The target is the UPF0102 protein VR77_00070 from Bacteroidota.

Target sequence: MAQHNDLGKQGEEKALTFLEEQGYQIVIANWQEHKFEIDIIAIDNNEIVFVEVKTRATDFFGSPEEAVTIPKQQHLIEGANYYLEQNEIDLNARFDVIAIVMSEKNIVINHIKDAFSAF

Starting nanobody, numbered sequentially along the chain: EVQLVESGGGVVQPGGSLRLSCAASGFRNDANVMYWYRQAAGIERELIASISFFGKAYYVKSVKGRFTISRDNSENTMYLQMNSLRAEDTGLYYCAKFRYLRGPGFLPPASEMDYWGQGTLVTVSS

Computed backbone of the complex, before any changes:
């Protein structure tokens, strides 16, 4: 029995559709190798973009950057580095966060480009 | 504040060896490729070696087989073991990093690098 009402899976599906509508080329979703996992890998204007999708059922105040902890950022950066090496990618890497609030009233998507850096 | 600090330079005879170090500090995550460049008198800085976070190394032809690059990610330190040194190896040796995460195939000219150390002098003379 598949659960399409899984909040996290629904959020990731919305994020993919959103990025495609913005003209991104989706490379892969739910990439996993070794200890690493990345929600979405896409290409935008000659940058390779590693996207973390965060989905909530209630509105939050504050920056999505603040919701991605430093250890999580470090883990995402290590995974991106592994991906770049294994696939011989020669593009600048960018890290984005897509925050999605899926309330009973509406769905709000907040796309934060360059949400954090490798430094 | 990010910093790169080279050490280990000195005066050595031809055929000798030196081990250079580059200590990186102030970086939140040191997953980027690290680079060694050198500058002989009257010449632009040139890339000589690089190493990825996972240990994949690149060397220019003039140092391949004589130099070994390595890194210790737990100490954010890169090393360059230089063996069989020649007079043409004389120069200032710089470590460098780029501001964006790139794969190990990114081998830029010095003009594109963002962060530099102060350099450590290597003199090979008899």
């Amino acid at each position: 029995m598949a659960q399409h009402n899984d909040l996290g899976k629904q959020g990731e599906e919305k994020a993919l559709t959103f990025l495609e509508e913005q003209g991104y080329q989706i490379v892969i979703a739910n990439w996993q190798e070794h200890k690493f996992e990345i929600d979405i890998i896409a290409i935008d204007n000659n940058e390779i973009v590693f996207v973390e999708v965060k989905t909530r059922a209630t509105d939050f105040f504050g920056s999505p950057e603040e919701a991605v902890t430093i250890p999580k950022q470090q883990h995402l950066i290590e995974g991106a580095n592994y991906y770049l090496e294994q696939n011989e990618i020669d593009l600048n890497a960018r890290f984005d966060v897509i925050a999605i609030v899926m309330s009973e009233k509406n769905i709000v998507i907040n796309h934060i480009k360059d949400a954090f850096s490798a430094f | 504040e990010v910093q790169l600090v080279e050490s280990g330079g000195g005066v050595v005879q031809p055929g000798g060896s030196l081990r250079l170090s580059c200590a990186a500090s102030g970086f939140r995550n040191d997953a980027n490729v690290m680079y060694w460049y050198r500058q002989a008198a009257g010449i632009e800085r040139e890339l000589i070696a690089s190493i990825s976070f996972f240990g994949k190394a690149y060397y220019v032809k003039s140092v391949k087989g004589r130099f070994t690059i390595s890194r210790d990610n737990s100490e954010n330190t890169m090393y360059l073991q230089m063996n069989s040194l020649r007079a043409e190896d004389t120069g200032l040796y710089y470590c460098a990093k780029f501001r964006y995460l790139r794969g190990p195939g990114f081998l830029p000219p010095a003009s594109e690098m963002d962060y530099w150390g102060q350099g450590t002098l290597v003199t090979v003379s008899s």

All structures and effects described here are a model's predictions, plausible but never measured.

Trial 1 made two substitutions in the binder, F27->W in CDR1 and F53->Y in CDR2. F27 rested against the target's terminal F119, while F53 only grazed target helix residues E78 and N81. The pair was predicted to boost binding and became the current lead. W27 kept the F119 contact, and Y53 settled against E78. A broader ring on F119 and a more polar one beside the glutamate may both have helped.

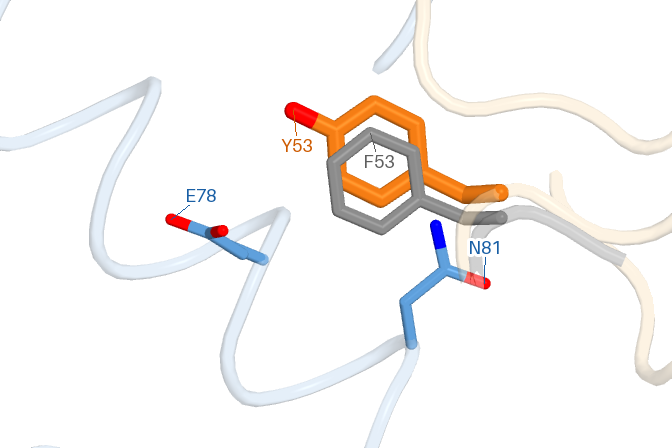
F53->Y near target E78 and N81, with the old side chain gray, the new one orange and target residues blue. Here and below, any dashes link polar atoms that lie close in one sampled model; the text follows the consensus of the predictions, so the two can differ.

Trial 2 combined R28->T in CDR1 with F98->W in CDR3. R28 had brushed target I70, Q73, Q74 and F119, and F98 had brushed target N92. Predicted binding diminished sharply. The model could not place the binder reliably, leaving no contacts to explain the loss.

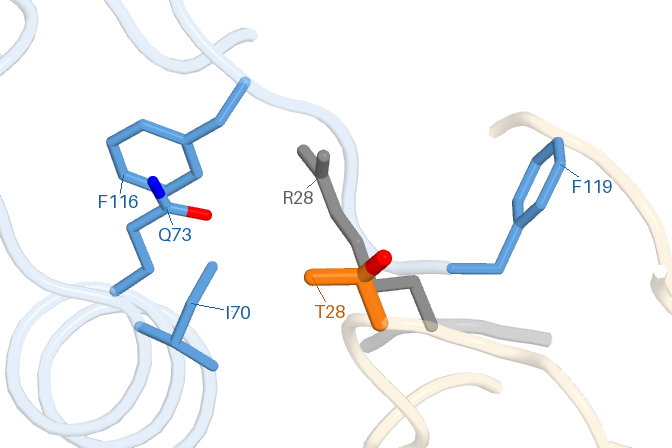
R28->T beside target I70, Q73, F116 and F119.

In trial 3, S52->F replaced a serine just within reach of target E85, and Y100->R replaced a tyrosine lying on target N92. These were predicted to diminish binding. F52 packed against E85, and R100 kept N92 while forming salt bridges with target E47 and D114, but the binder's L101 lost its packing on target A93. The new charge pairs may not have repaid a disturbed CDR3 fit.

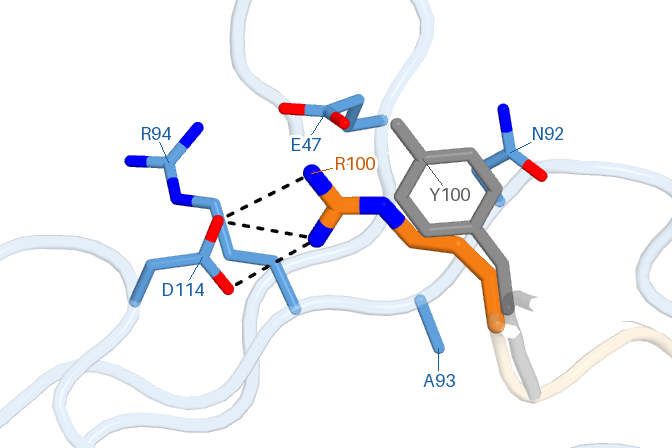
Y100->R among target E47, N92, A93, R94 and D114.

Trial 4 tried R28->T, D30->S and S52->L. The old residues touched the target only lightly: R28 around I70 and F119, D30 at A118, and S52 at E85. The model predicted diminished binding. T28 packed on I70 and made backbone hydrogen bonds to target Q74 and F119, and L52 leaned on E85, while the binder's V2 and K56 lost contacts. As in trial 3, a bulky residue at 52 may have fitted poorly, though neither trial isolated it.

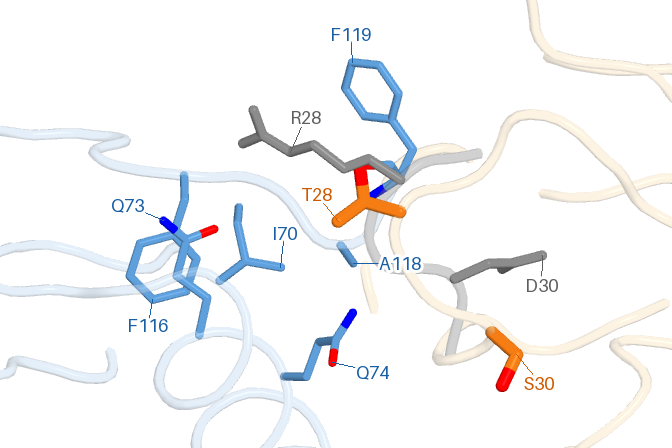
R28->T and D30->S near target I70, Q74, A118 and F119.

Trial 5 brought together D30->I, F54->Y and G103->Y. F54 sat on target helix residues N81 and Y82, D30 skimmed target A118, and G103 skimmed target L84 and I89. Binding was predicted to diminish greatly, and no dependable pose emerged. Crowding from the added hydroxyl at 54, or from a ring replacing glycine, was one possible cause.

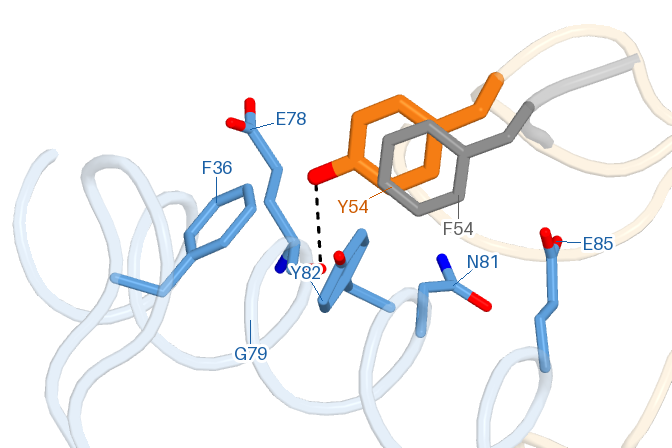
F54->Y with target F36, E78, N81, Y82 and E85.

Trial 6 paired D30->S, at the edge of target A118, with Y115->R, whose tyrosine lay against target F119. This was predicted to diminish binding severely. The binder's position became uncertain, perhaps because F119 had lost an aromatic neighbor.

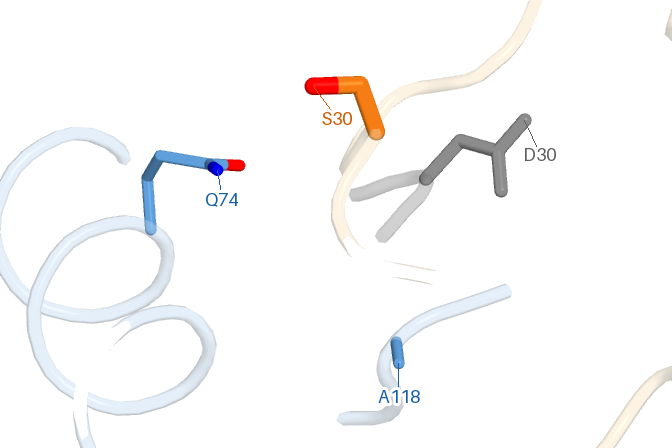
D30->S beside target Q74 and A118.

Trial 7 introduced F54->A and F98->D, replacing one ring that rested on target N81 and Y82 and another that grazed target N92. Predicted binding fell steeply, with no trustworthy pose. Alanine could cover little of the helix, and aspartate may have unsettled the base of CDR3, but the effects could not be separated.

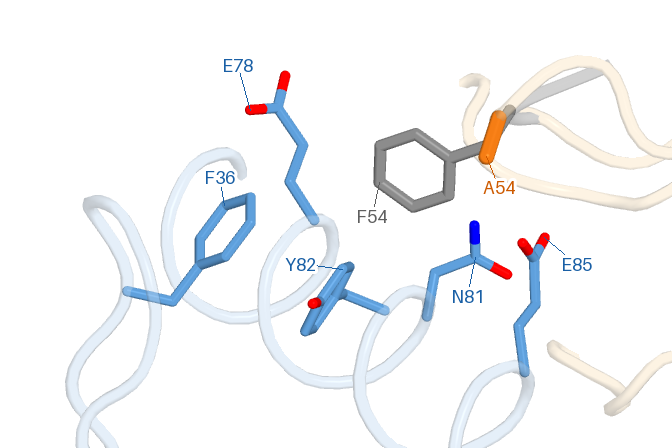
F54->A facing target F36, E78, N81, Y82 and E85.

Trial 8 repeated those substitutions and added Y53->F, where the tyrosine packed on target E78. Again the prediction was greatly diminished binding. The model found no convincing arrangement, probably for the same reasons.

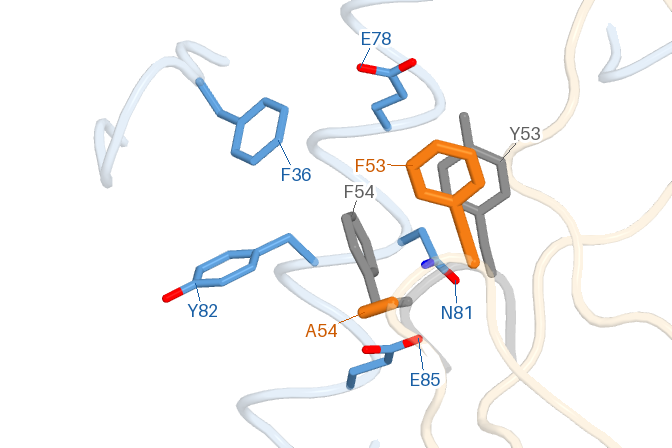
F54->A and Y53->F near target F36, E78, N81, Y82 and E85.

Trial 9 made a single substitution in CDR1, N32->G, at an asparagine that scarcely reached target A118. It was predicted to boost binding and was carried into the current lead. G32 lightly touched target N81, and the binder's V2 left target F119. These contacts did not explain the gain, though glycine may have let the loop adopt a more comfortable backbone shape.

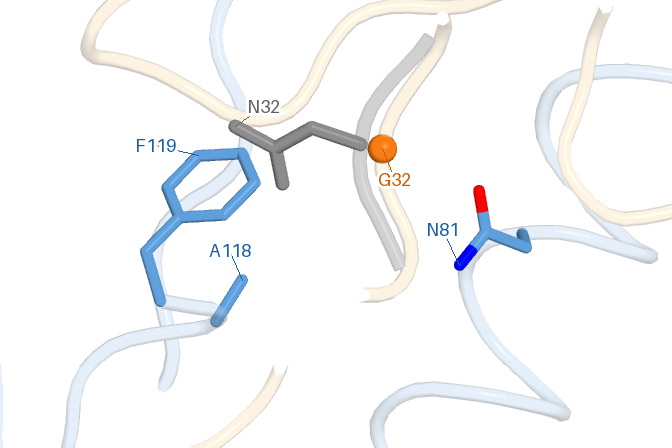
N32->G near target N81, A118 and F119.

Trial 10 tested S52->A, at the serine bordering target E85. Predicted binding was essentially unchanged, so the current lead kept serine. A52 and F54 packed on E85, which also gained backbone hydrogen bonds from the binder's Y53 and F54 but lost its contact with K56. The gains and loss apparently balanced.

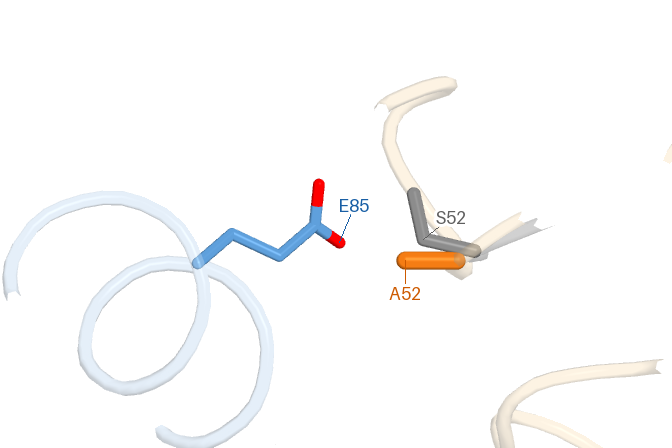
S52->A next to target E85.

Trial 11 combined R28->T with L101->P. R28 made only glancing contacts, whereas L101 nestled among target N81, L84, A93, F95 and A118 and shared a backbone hydrogen bond with A93. The pair was predicted to diminish binding drastically. The binder moved to another site, with T28 at target Q25 and P101 at target I28 and A29. Proline lacks both leucine's reach and a backbone NH, so it plausibly could not hold the original pocket.

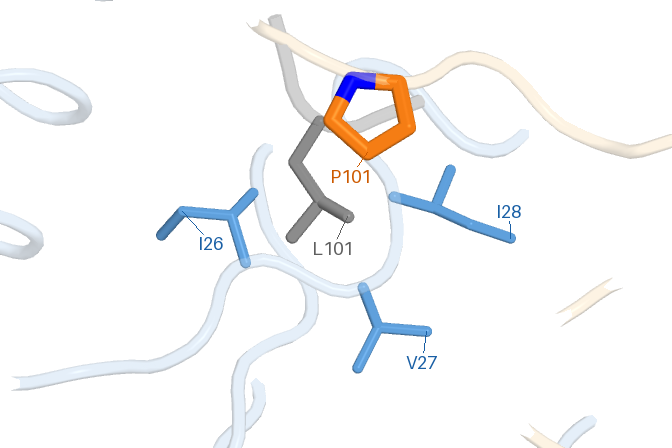
L101->P near target I26, V27 and I28, with the old binder laid onto the new pose.

Trial 12 made D30->S, V33->T and S52->A. D30 and S52 lightly touched target A118 and E85 respectively, and V33 had no lasting contact. Together they boosted predicted binding, and all three entered the current lead. A52 packed on E85, while S30 and T33 had no stable target partner. Nearby, the binder's R28 gained hydrogen bonds to target Q73, Q74 and S117, as N29 gave up packing on target I77 and A118 and a bond to S117. Since S52->A alone had been neutral, the gain may have involved a reshaped CDR1.

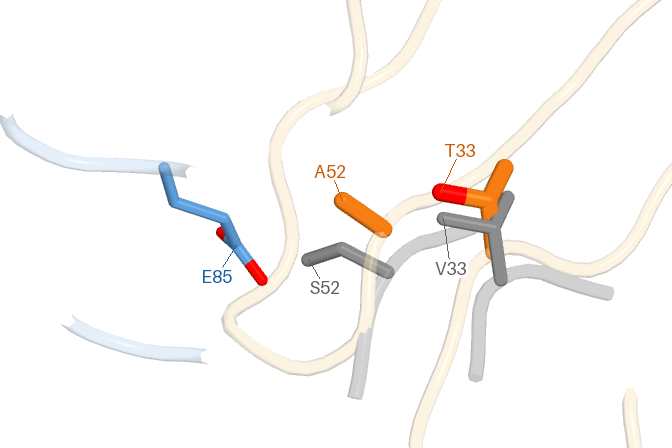
S52->A and V33->T shown with target E85.

Trial 13 applied W27->F to the ring lying on target F119. The reversion was predicted to diminish binding. F27 still met F119, as the binder's K97 now did, but R28 stopped packing on target A118. This single substitution supported tryptophan at 27, probably because its larger surface seated CDR1 better.

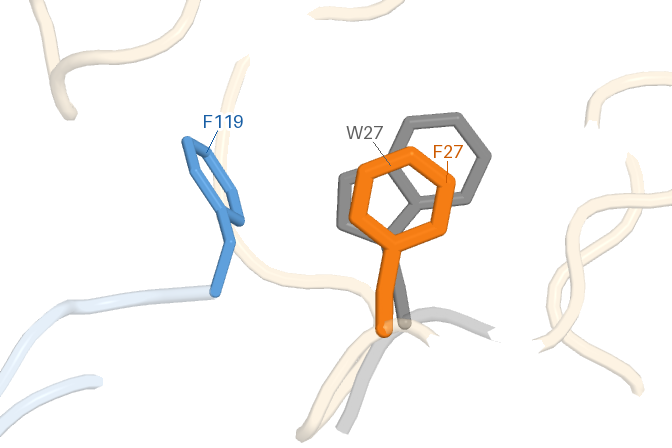
W27->F against target F119.

Trial 14 grouped R28->T, Y53->F and L101->P. By now R28 hydrogen-bonded to target Q73, Q74 and S117, Y53 engaged target E78, N81 and E85, and L101 filled the pocket around target F95. A large loss of binding was predicted. The binder shifted: P101 lay on target I28, F53 grazed target I43, T28 had no consistent partner, and W27 left target F119. The resemblance to trial 11 suggested that proline had again dislodged CDR3, although both trials also carried R28->T.

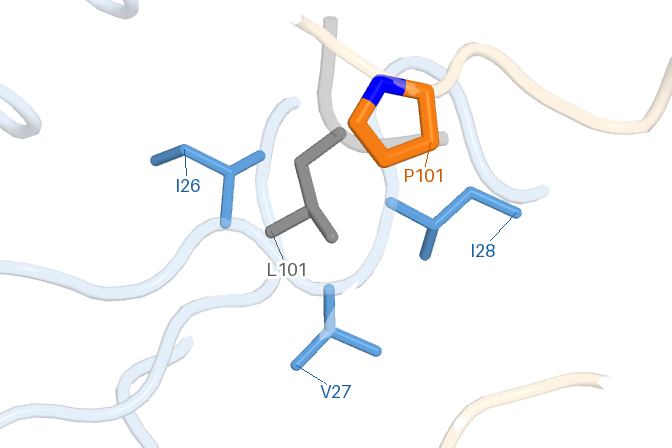
L101->P beside target I26, V27 and I28, with the old binder superimposed on the new pose.

Trial 15 restored three starting residues through W27->F, S30->D and G32->N. W27 lay on target F119, S30 had no regular contact, and G32's backbone hydrogen-bonded to target N81. This was predicted to diminish binding substantially. F27 now only brushed F119, N32 brushed target A118 and F119, and D30 stayed unengaged. The binder's A31 took over the N81 bond, while R28 and N29 lost their bonds to target Q74. The loop seemed to have slipped back toward its starting arrangement.

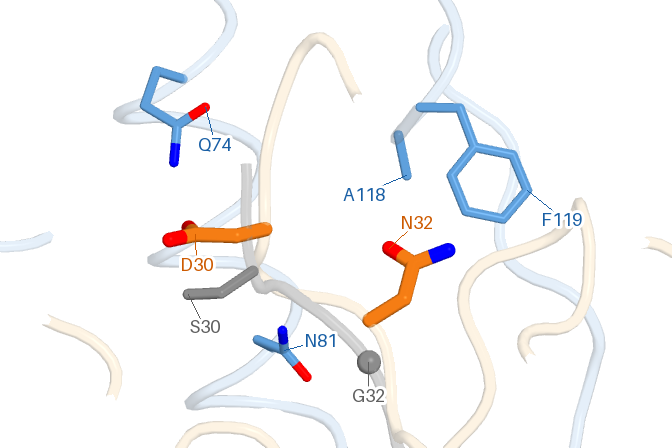
G32->N and S30->D near target Q74, N81, A118 and F119.

Trial 16 tried R28->E, F98->L and R99->Y. R28 held its bonds to target Q73, Q74 and S117, F98 grazed target N92 and F119, and R99 grazed F119. Predicted binding diminished markedly. Y99 packed on F119, but L98 lost steady contact, E28 made only a backbone bond to F119, and the binder's N29 and G32 each lost a hydrogen bond. New packing around F119 apparently could not replace CDR1's polar network.

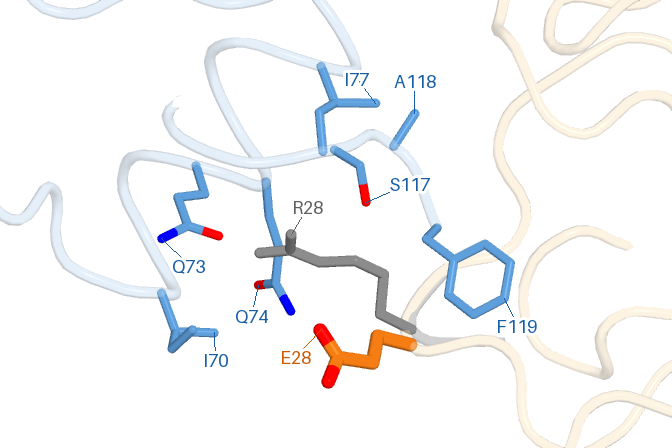
R28->E among target Q73, Q74, S117, A118 and F119.

Trial 17 made Y53->F, F54->L and L101->V. The two rings covered the target helix from E78 to E85, with F54 also reaching target F36, and L101 sat among target L84, A93, F95, A118 and F119. The combination was predicted to diminish binding heavily, and its pose was unreliable. Smaller side chains may have underfilled both patches at once.

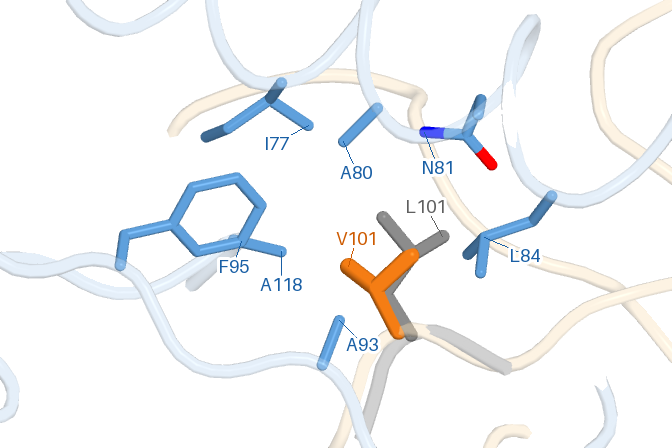
L101->V surrounded by target I77, A80, N81, L84, A93, F95 and A118.

The best design came from trial 12 and carried F27->W, D30->S, N32->G, V33->T, S52->A and F53->Y. It had a confidently modelled interface and was predicted to bind far better than the starting nanobody.

Final sequence: EVQLVESGGGVVQPGGSLRLSCAASGWRNSAGTMYWYRQAAGIERELIASIAYFGKAYYVKSVKGRFTISRDNSENTMYLQMNSLRAEDTGLYYCAKFRYLRGPGFLPPASEMDYWGQGTLVTVSS

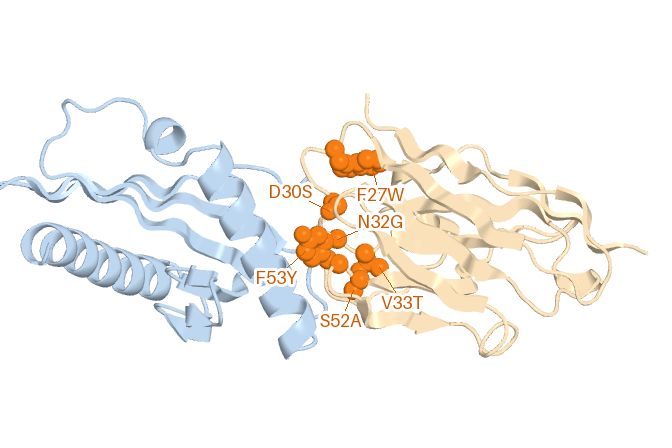
The final complex, with the target pale blue, the binder pale orange and side chains that differ from the start as orange spheres.

The predictions favored a binder that engaged this target with all three loops. In CDR3, that meant leucine at 101 in the hydrophobic pocket around target L84, A93 and F95, flanked by Y100 on target N92 and by R102, never varied, in a salt bridge with target D90. In CDR2, it meant aromatic Y53 and F54 across the target's E78 to E85 helix, with a small residue at 52. In CDR1, it meant tryptophan at 27 on target F119, arginine at 28 bonding to target Q73, Q74 and S117, and glycine at 32 beside target N81, accompanied by S30 and T33.

Designs with proline or valine at 101, a bulky residue at 52, or replacements for R28, F54, F98 or Y115 all had diminished predicted binding. Those substitutions were only tested in combinations, but the predictions favored avoiding them, even where they offered new contacts.